# Side-chain replacements in an antibody Fv against a GntR family regulator

The target is a transcriptional regulator of the GntR family, from Bacillaceae.

Target sequence: MVENNKMSAFEVTYEKIRDMIFNGELSNGQKITETKLAEQLGVSRTPIREAIKRLEQEKLIAENRVANPTDRDYQNIFEMRILIEKYAIVKAVQFFTDSDVEEMERLVEIGYSGTKEETMEANKAFHERIVAATKNDVMIDYFNQMQSIIYLFRKTVLHYKRPGLIDEHKAIVDAIKDRDASRAERLIEEHLQADLDFALYYLRK

Starting antibody Fv: VH: QVQLVQSGAEVKKPGASVKVSCKASGYINKFFQIHWVRQAPGQGLEWMGRIQFSSGDTKYAPRLQDRVTMTRDTSTSTVYMELSSLRSEDTAVYYCASNAYSLKYWGQGTTVTVSS VL: DVVMTQSPLSLPVTLGQPASISCKSSQSLLNDYGNSFLNWFQQRPGQSPRRLIYQVSKRDPGVPDRFSGSGSGTDFTLKISRVEAEDVGVYYCLQVVEGIILFGQGTRLEIK

Predicted starting complex, target first:
Amino acid sequence: MVENNKMSAFEVTYEKIRDMIFNGELSNGQKITETKLAEQLGVSRTPIREAIKRLEQEKLIAENRVANPTDRDYQNIFEMRILIEKYAIVKAVQFFTDSDVEEMERLVEIGYSGTKEETMEANKAFHERIVAATKNDVMIDYFNQMQSIIYLFRKTVLHYKRPGLIDEHKAIVDAIKDRDASRAERLIEEHLQADLDFALYYLRK
Amino acid sequence: QVQLVQSGAEVKKPGASVKVSCKASGYINKFFQIHWVRQAPGQGLEWMGRIQFSSGDTKYAPRLQDRVTMTRDTSTSTVYMELSSLRSEDTAVYYCASNAYSLKYWGQGTTVTVSS
Amino acid sequence: DVVMTQSPLSLPVTLGQPASISCKSSQSLLNDYGNSFLNWFQQRPGQSPRRLIYQVSKRDPGVPDRFSGSGSGTDFTLKISRVEAEDVGVYYCLQVVEGIILFGQGTRLEIK
């Protein structure tokens, strides 16, 4: 009767395993065993197998192991993010309604005030909404795959919080609100480059 | 925009429980939170806790965590706040408020009176 | 524990004159990213609170420009450049610490 009751056993199982990967209960490179996961989660192997298949499509699992992407993979993903998000933010400046801007401001507020998990989810959603402004399903799908891999790395870099990150998001929203495409494009590129530089510094230590 | 409509006034005896509802209309997404804030007569605002609408995750004020429970019904876009073991000092107007932590939208308030 | 302290608690003001309300925290409230976050609310008699100022200094739509917010670190200020009769009510500051919302005690603004 509630909207959560529409989630299948597959969807519940998928989200649990995904969350185990992101919180480190399943380590990067760890071998995935369907039987152990079925026992641990108290479900049959069928929803486990289907959840693993989806995680493989999303590149979070490869060759029966949790993905272990390299810092080169991260660097390559950020090159692609910069290209996509610079293009997408111009569309956001053009097409965002006042309601869209209000939602972006909400994500910034969560970044300032939320728990660690809430902040991570809001940061992810911030960039997803910008790319969604393109209304290009192919671009959105590729972007979402890249975000899954970046989210996997965030566990490693979460101990090193980059100063000013949320202020950068605020400035980007202000540029969108002001309909200033040139400023928005510059700010998103600078933001993504700063995130990349920060992550590479701590991943290489 | 978001509108929040609360249930009507309640009168309770000490030791009872009260359950106040807050129905949201407008845009609801996975980041939508409902916060509860109460105000005793002549006093300031006291945050009680919040519930994340999509997941049902809660965080309660430490002073109240043993007595407060928040739940939601996604099919009706309604959040409930239940306060147990009522005392006379729980007499207050209870507000729900939303838009994450900045509390942009407020319900009309629900007066709860605890008297013997 | 962090305490938010407002002063004054009672503020009688002559119409057309300025008003200033202080909100101080017992310790610096920078979040994990080195940011501070403070909102101001107005509660008119018999009404729910209304947000006036967010992110220290930004006015909500429909809030007159005679309201301004400023501050950093532990000290924040709400100013009203010229008080009008409609400004009567109680003013609260709000901050968030580790996912917990903290309100100041409130400042009651009244017309002399």

The site is mostly helical. It draws on target residues S99 to R129, including a short loop at G114 and T115, and on a loop and helix running from K161 to K177. Binder residues carry H: or L: for the heavy or light chain, target residues carry no prefix, and numbering is sequential along each chain. All structures are predicted, and every binding outcome is computed from them rather than measured. Each trial modifies the working design, the best so far, and is compared with it.

## Trial 1

In L:N35S+L:V97I, the CDR-L1 asparagine being replaced packs on Y112 and hydrogen-bonds to D167, while the CDR-L3 valine has no steady contact. With these replacements, predicted binding goes up, and both are carried forward. The new residues only graze the target, but L:N31 now packs on Y112, H:K104 packs on E102, and L:Y54 bonds to E105. The benefit may therefore be indirect.

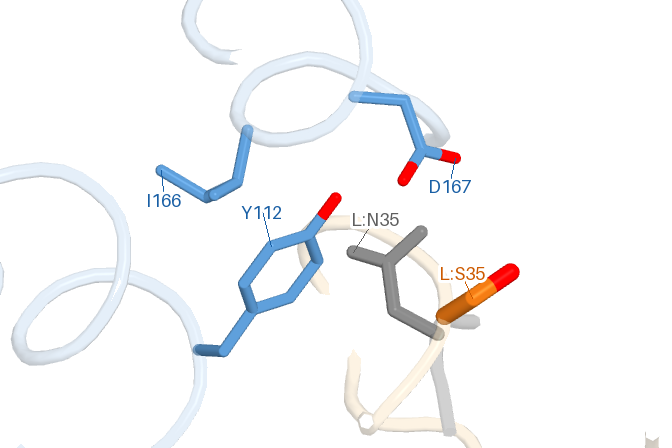
L:N35S near Y112, I166 and D167, with the old side chain gray, the new one orange and target residues blue. Here and below, any dashes link polar atoms that lie close in one sampled model; some don't hold up in repeat predictions, and the text doesn't count them.

## Trial 2

H:K30V+H:Y105N replaces a CDR-H1 lysine salt-bridged to E121 and a CDR-H3 tyrosine hydrogen-bonded to E102. The change greatly decreases predicted affinity. No reliable complex emerges, possibly because valine cannot pair with a carboxylate and asparagine lacks tyrosine's reach.

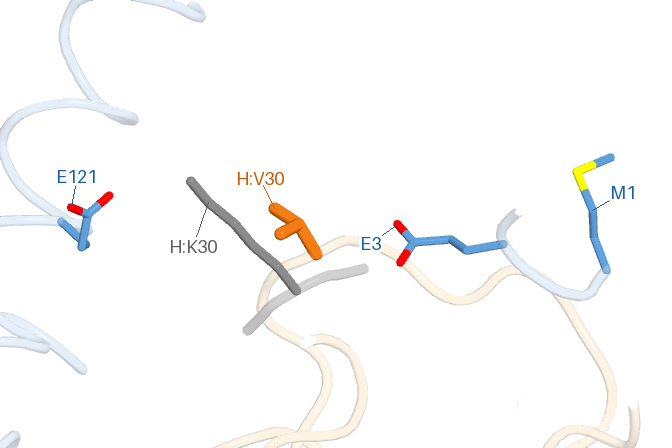
H:K30V with target M1, E3 and E121.

## Trial 3

H:N99F+H:S102F alters two CDR-H3 residues that hydrogen-bond to R106 and E109, respectively. According to the prediction, the binder becomes far worse at holding the target. Its placement is uncertain; two bulky rings probably fit poorly against this charged helix face.

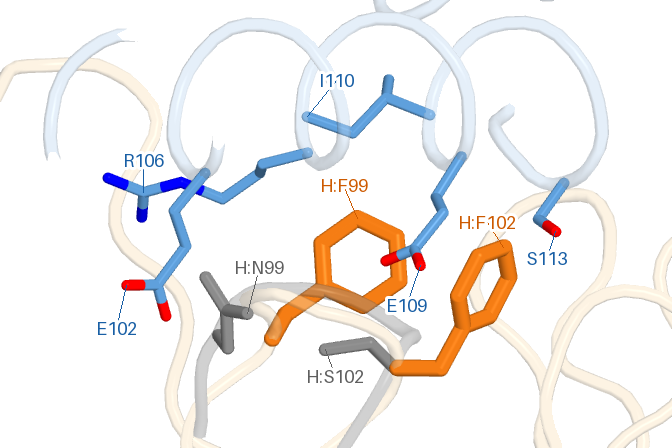
H:N99F+H:S102F, overlaid on the earlier pose, with E102, R106 and E109.

## Trial 4

L:Y33D+L:S35L changes CDR-L1, where the tyrosine packs on T119, K161, L165 and I166 and bonds backbone to backbone with G164. The serine just brushes Y112 and D167. Predicted binding drops steeply. Aspartate bonds to the G164 backbone but loses the packing, and leucine finds no steady partner. Removing a ring from this partly hydrophobic surface is a likely cost.

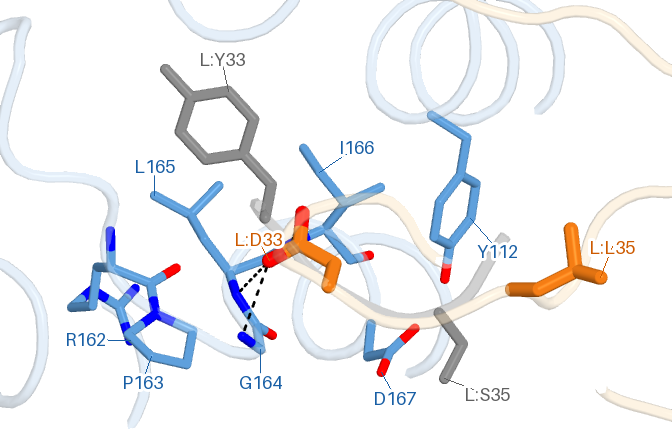
L:Y33D+L:S35L with Y112, G164, L165, I166 and D167.

## Trial 5

H:Y105K+L:D32S replaces the tyrosine bonded to E102 and an aspartate salt-bridged to K161. The pair lowers predicted affinity. Serine still touches K161 but cannot pair with its charge, and lysine makes no lasting contact. The CDR-H3 bonds to R106 and E109 also disappear, suggesting that the disturbance spreads along that loop.

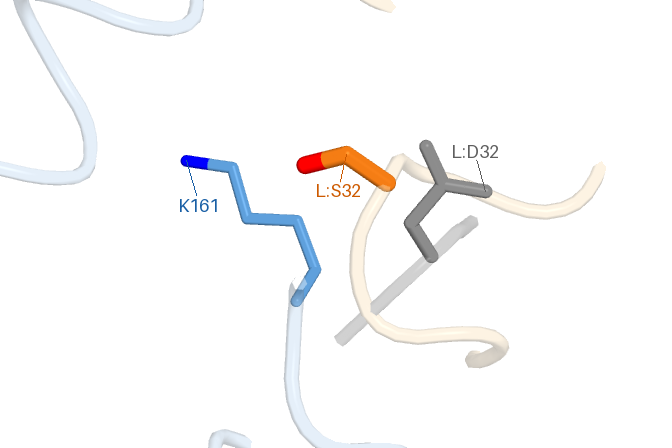
L:D32S with K161.

## Trial 6

H:N99G+L:F37S removes the asparagine bonded to R106 and a CDR-L1 phenylalanine packed on E109 and Y112. In the model, the binder holds the target better, and both replacements join the working design. Glycine has no steady contact, while serine still touches Y112. New links form from H:Q52 to E118, L:N31 to the G111 backbone and L:D32 to K116. Smaller residues may let the loops settle differently, although neither replacement is tested alone.

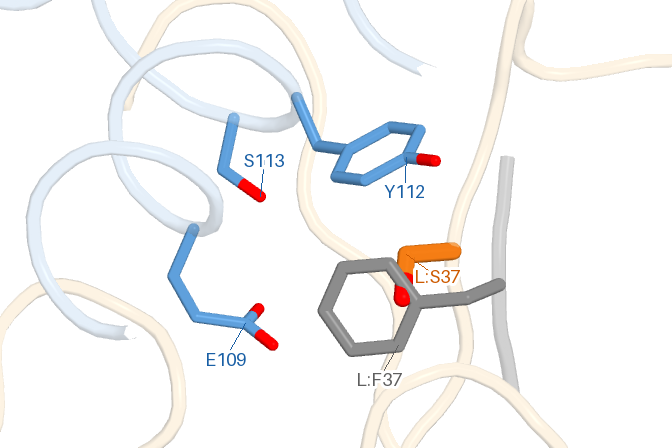
L:F37S with E109, Y112 and S113.

## Trial 7

H:A100V+L:S37R enlarges a CDR-H3 alanine resting on R106 and I110 and the serine against Y112. Binding is predicted to fall sharply. Valine additionally touches E109 and arginine stays on Y112, but the three links just gained in trial 6 vanish. The added bulk plausibly undoes that fit.

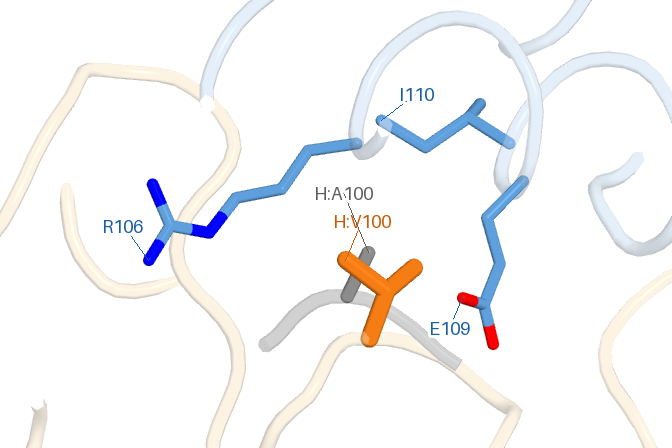
H:A100V with R106, E109 and I110.

## Trial 8

H:I28Y+H:F31H changes CDR-H1. The isoleucine shares a backbone bond with M1, and the phenylalanine packs on L107, I110, E121, A122 and A125. Computed affinity decreases greatly, and the complex cannot be modelled with confidence. Polar histidine probably suits this largely nonpolar patch poorly, though the tyrosine may contribute.

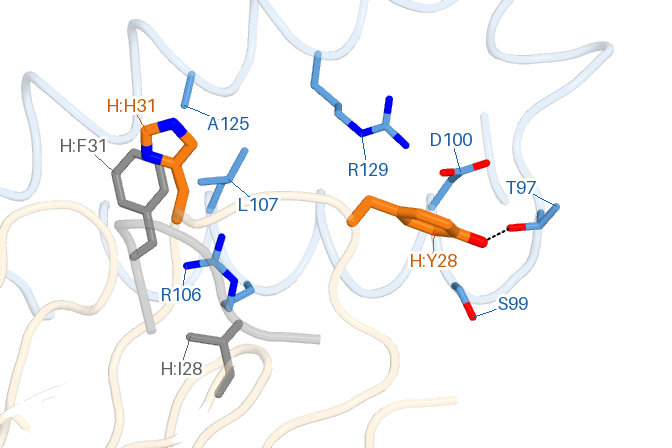
H:I28Y+H:F31H with S99, R106, L107, A125 and R129.

## Trial 9

H:N29S+L:V96G replaces a CDR-H1 asparagine bonded to E103 and a CDR-L3 valine packed on S113. The prediction makes the binder better at holding the target, so both are kept. Serine bonds to E103 and R106, and glycine bonds to S113 through its backbone, although L:S35 loses a bond to D167. Shorter residues appear to allow closer polar contact.

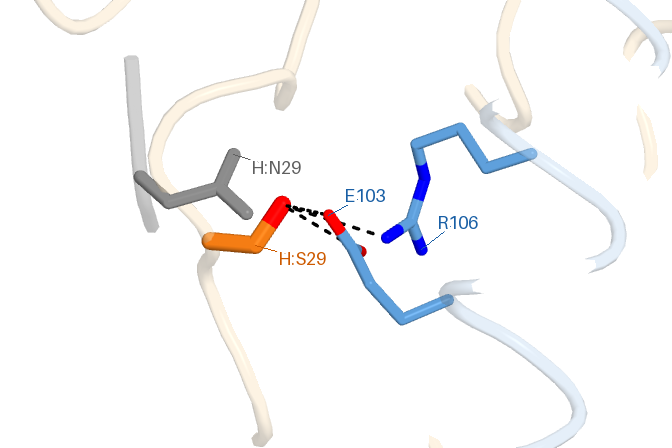
H:N29S with E103 and R106.

## Trial 10

H:Y27L+L:G99D alters a CDR-H1 tyrosine that skims S99, E103, R106 and R129, and a CDR-L3 glycine whose backbone bonds to that of S113. Predicted binding goes down. Leucine remains peripheral. Aspartate keeps the backbone bond and touches T115, but lies near E118, where like charges probably repel. The salt bridge from L:E98 to K116 is also lost.

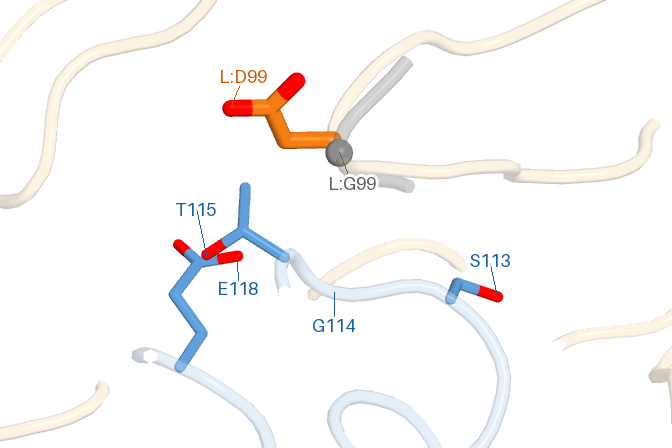
L:G99D with S113, G114, T115 and E118.

## Trial 11

L:Y33W+L:S36G replaces the tyrosine spanning T119, K161, L165 and I166, here also bonded to N123 and G164, and a serine in slight contact with Y112. Predicted affinity is essentially unaltered, and the working design stands. Glycine remains marginal, while tryptophan packs on K161, L165 and I166 without either hydrogen bond. Aromatic packing may matter more here than those bonds.

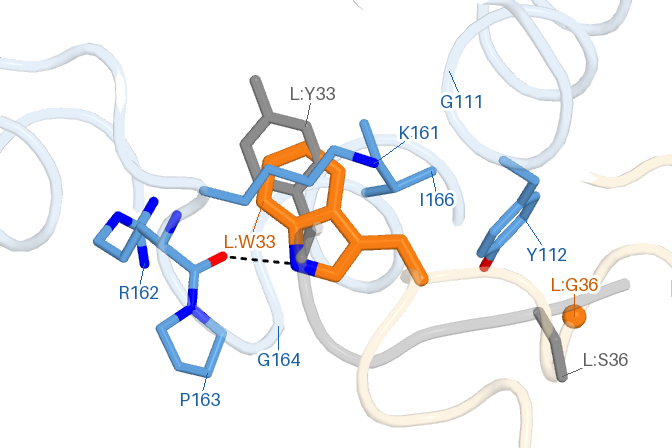
L:Y33W+L:S36G, the old binder overlaid on the new pose, with Y112, K161 and I166.

## Trial 12

H:F31T+H:S102K exchanges the phenylalanine on the patch around L107 and A125, and the serine bonded to E109. The binder is predicted to hold the target less well. Threonine bonds to E103 and R106 and retains L107 and I110, but no longer reaches E121, A122 or A125. Lysine touches E109 without forming a salt bridge. The new polar contacts apparently fail to repay what is lost.

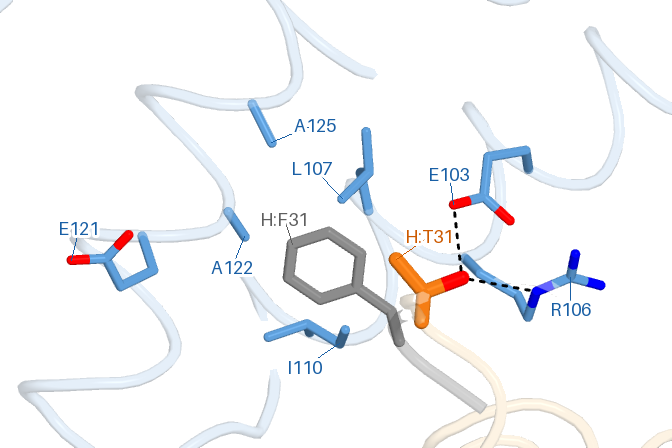
H:F31T with E103, R106, L107, I110, A122 and A125.

## Trial 13

H:S29D+L:S36Y replaces the serine bonded to E103 and R106 and the serine at the edge of Y112. Predicted binding stays about flat, and neither is adopted. Aspartate forms a salt bridge with R106 but also approaches E103, so attraction and repulsion may cancel. Tyrosine scarcely engages Y112.

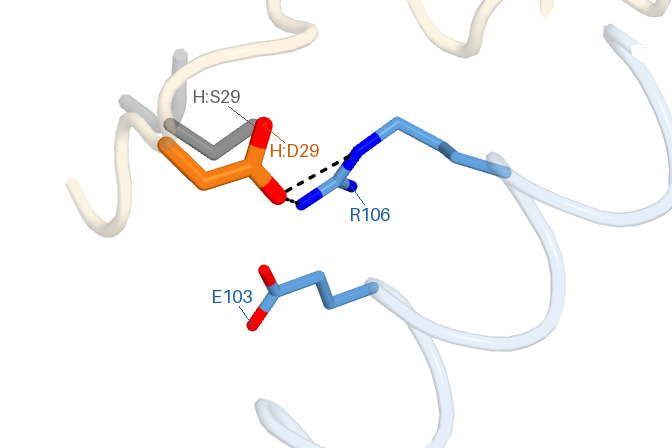
H:S29D with E103 and R106.

## Trial 14

H:Q52E+H:A100L changes the CDR-H2 glutamine bonded to E118 and the alanine on I110. This decreases modelled affinity. Glutamate has no steady contact, as might be expected beside another acid. Leucine touches R106 and I110, but H:F31 loses A122 and A125, suggesting that extra bulk shifts the heavy chain.

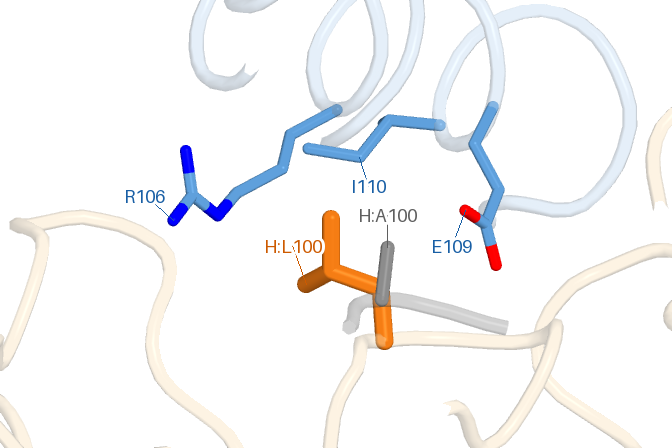
H:A100L with R106, E109 and I110.

## Trial 15

H:A100I+L:G99V puts branched side chains in place of the alanine on I110 and the glycine bonded to the S113 backbone. By the prediction, the binder's hold becomes much weaker. Isoleucine only grazes E105 and E109, valine loses the backbone bond, and H:Y101 stops packing on E118. Both positions seem short of room.

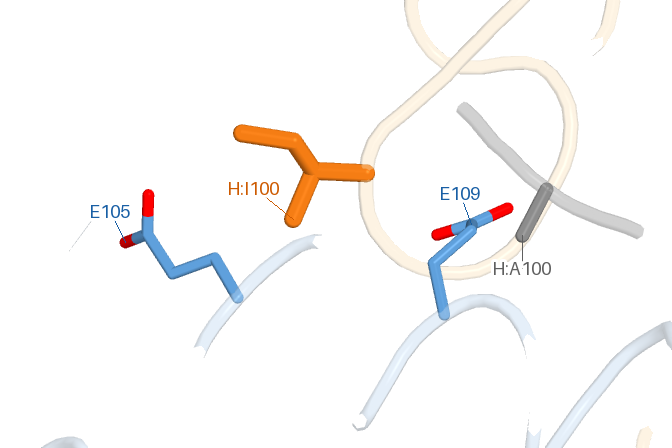
H:A100I, the old binder overlaid on the new pose, with E105 and E109.

## Trial 16

L:Y33E+L:G96R replaces the tyrosine packed on L165, I166 and their neighbors, and the glycine bonded to S113. Computed binding falls a long way, leaving no dependable pose. Glutamate cannot reproduce the ring's packing, and arginine may crowd S113; either could be responsible.

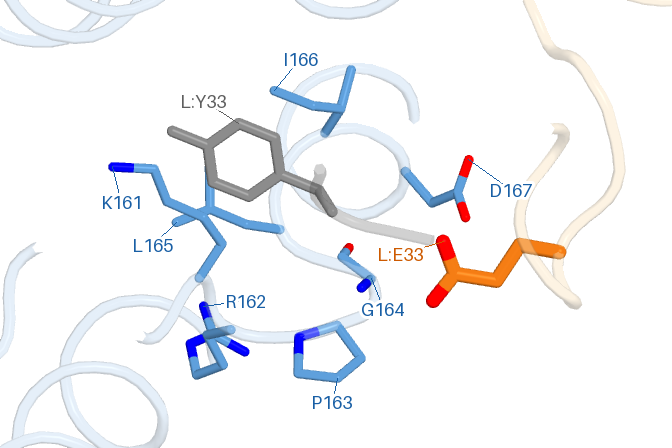
L:Y33E, overlaid on the earlier pose, with K161, G164, L165 and I166.

## Trial 17

H:Y101R+L:S37R alters the serine on Y112 and a CDR-H3 tyrosine that packs on S113, G114 and E118 and hydrogen-bonds to E118. Predicted affinity decreases greatly, and the binder's position is unresolved. Although arginine could in principle pair with E118, it may not replace the ring's fit, and L:S37R may again be too bulky.

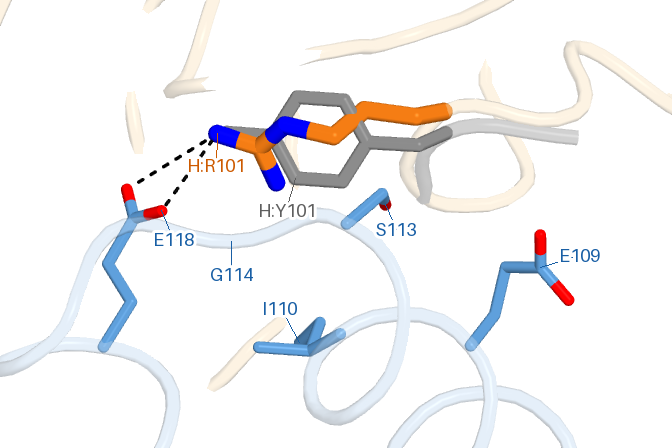
H:Y101R with I110, S113, G114 and E118.

## What the predictions favor

The best design is that of trial 9, carrying H:N29S+H:N99G+L:N35S+L:F37S+L:V96G+L:V97I. It is predicted to bind far better than the start, with a confidently modelled interface.

Final sequence: VH: QVQLVQSGAEVKKPGASVKVSCKASGYISKFFQIHWVRQAPGQGLEWMGRIQFSSGDTKYAPRLQDRVTMTRDTSTSTVYMELSSLRSEDTAVYYCASGAYSLKYWGQGTTVTVSS VL: DVVMTQSPLSLPVTLGQPASISCKSSQSLLNDYGSSSLNWFQQRPGQSPRRLIYQVSKRDPGVPDRFSGSGSGTDFTLKISRVEAEDVGVYYCLQGIEGIILFGQGTRLEIK

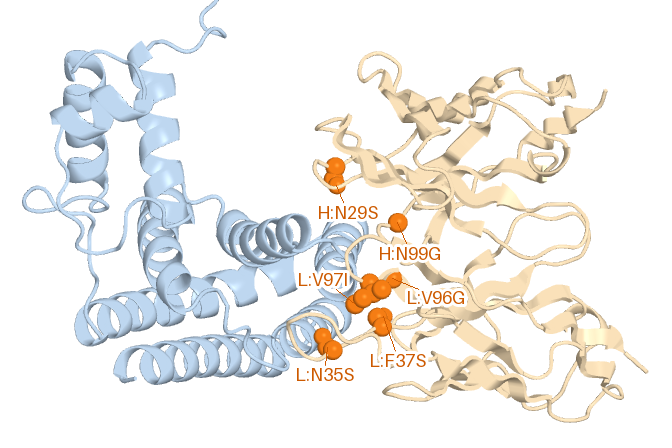
The whole final complex, with the target pale blue, the binder pale orange and side chains that differ from the start as orange spheres.

Because replacements come in pairs, preferences at single positions remain inferences. The predictions favor three aromatic anchors: H:F31 on the L107, I110, A122 and A125 patch, H:Y101 over S113, G114 and E118, and tyrosine or tryptophan at L:33 against K161, L165 and I166.

Around them, the models favor complementary polar groups. H:Q33, H:R50 and H:Q52 meet E118; H:S102 and L:R51 meet E109; H:K104 and H:Y105 meet E102; and L:D32 and L:E98 meet K116. A serine at H:29 suits the oppositely charged E103 and R106.

Where the loops approach the target from I110 to S113, small residues are preferred: alanine at H:100, serine at L:35 and L:37, and glycine at L:96 and L:99, with glycine also at neighboring H:99. The changes to avoid, on these predictions, are added bulk at those positions, acidic side chains near E118, and small or charged substitutes for the aromatic anchors.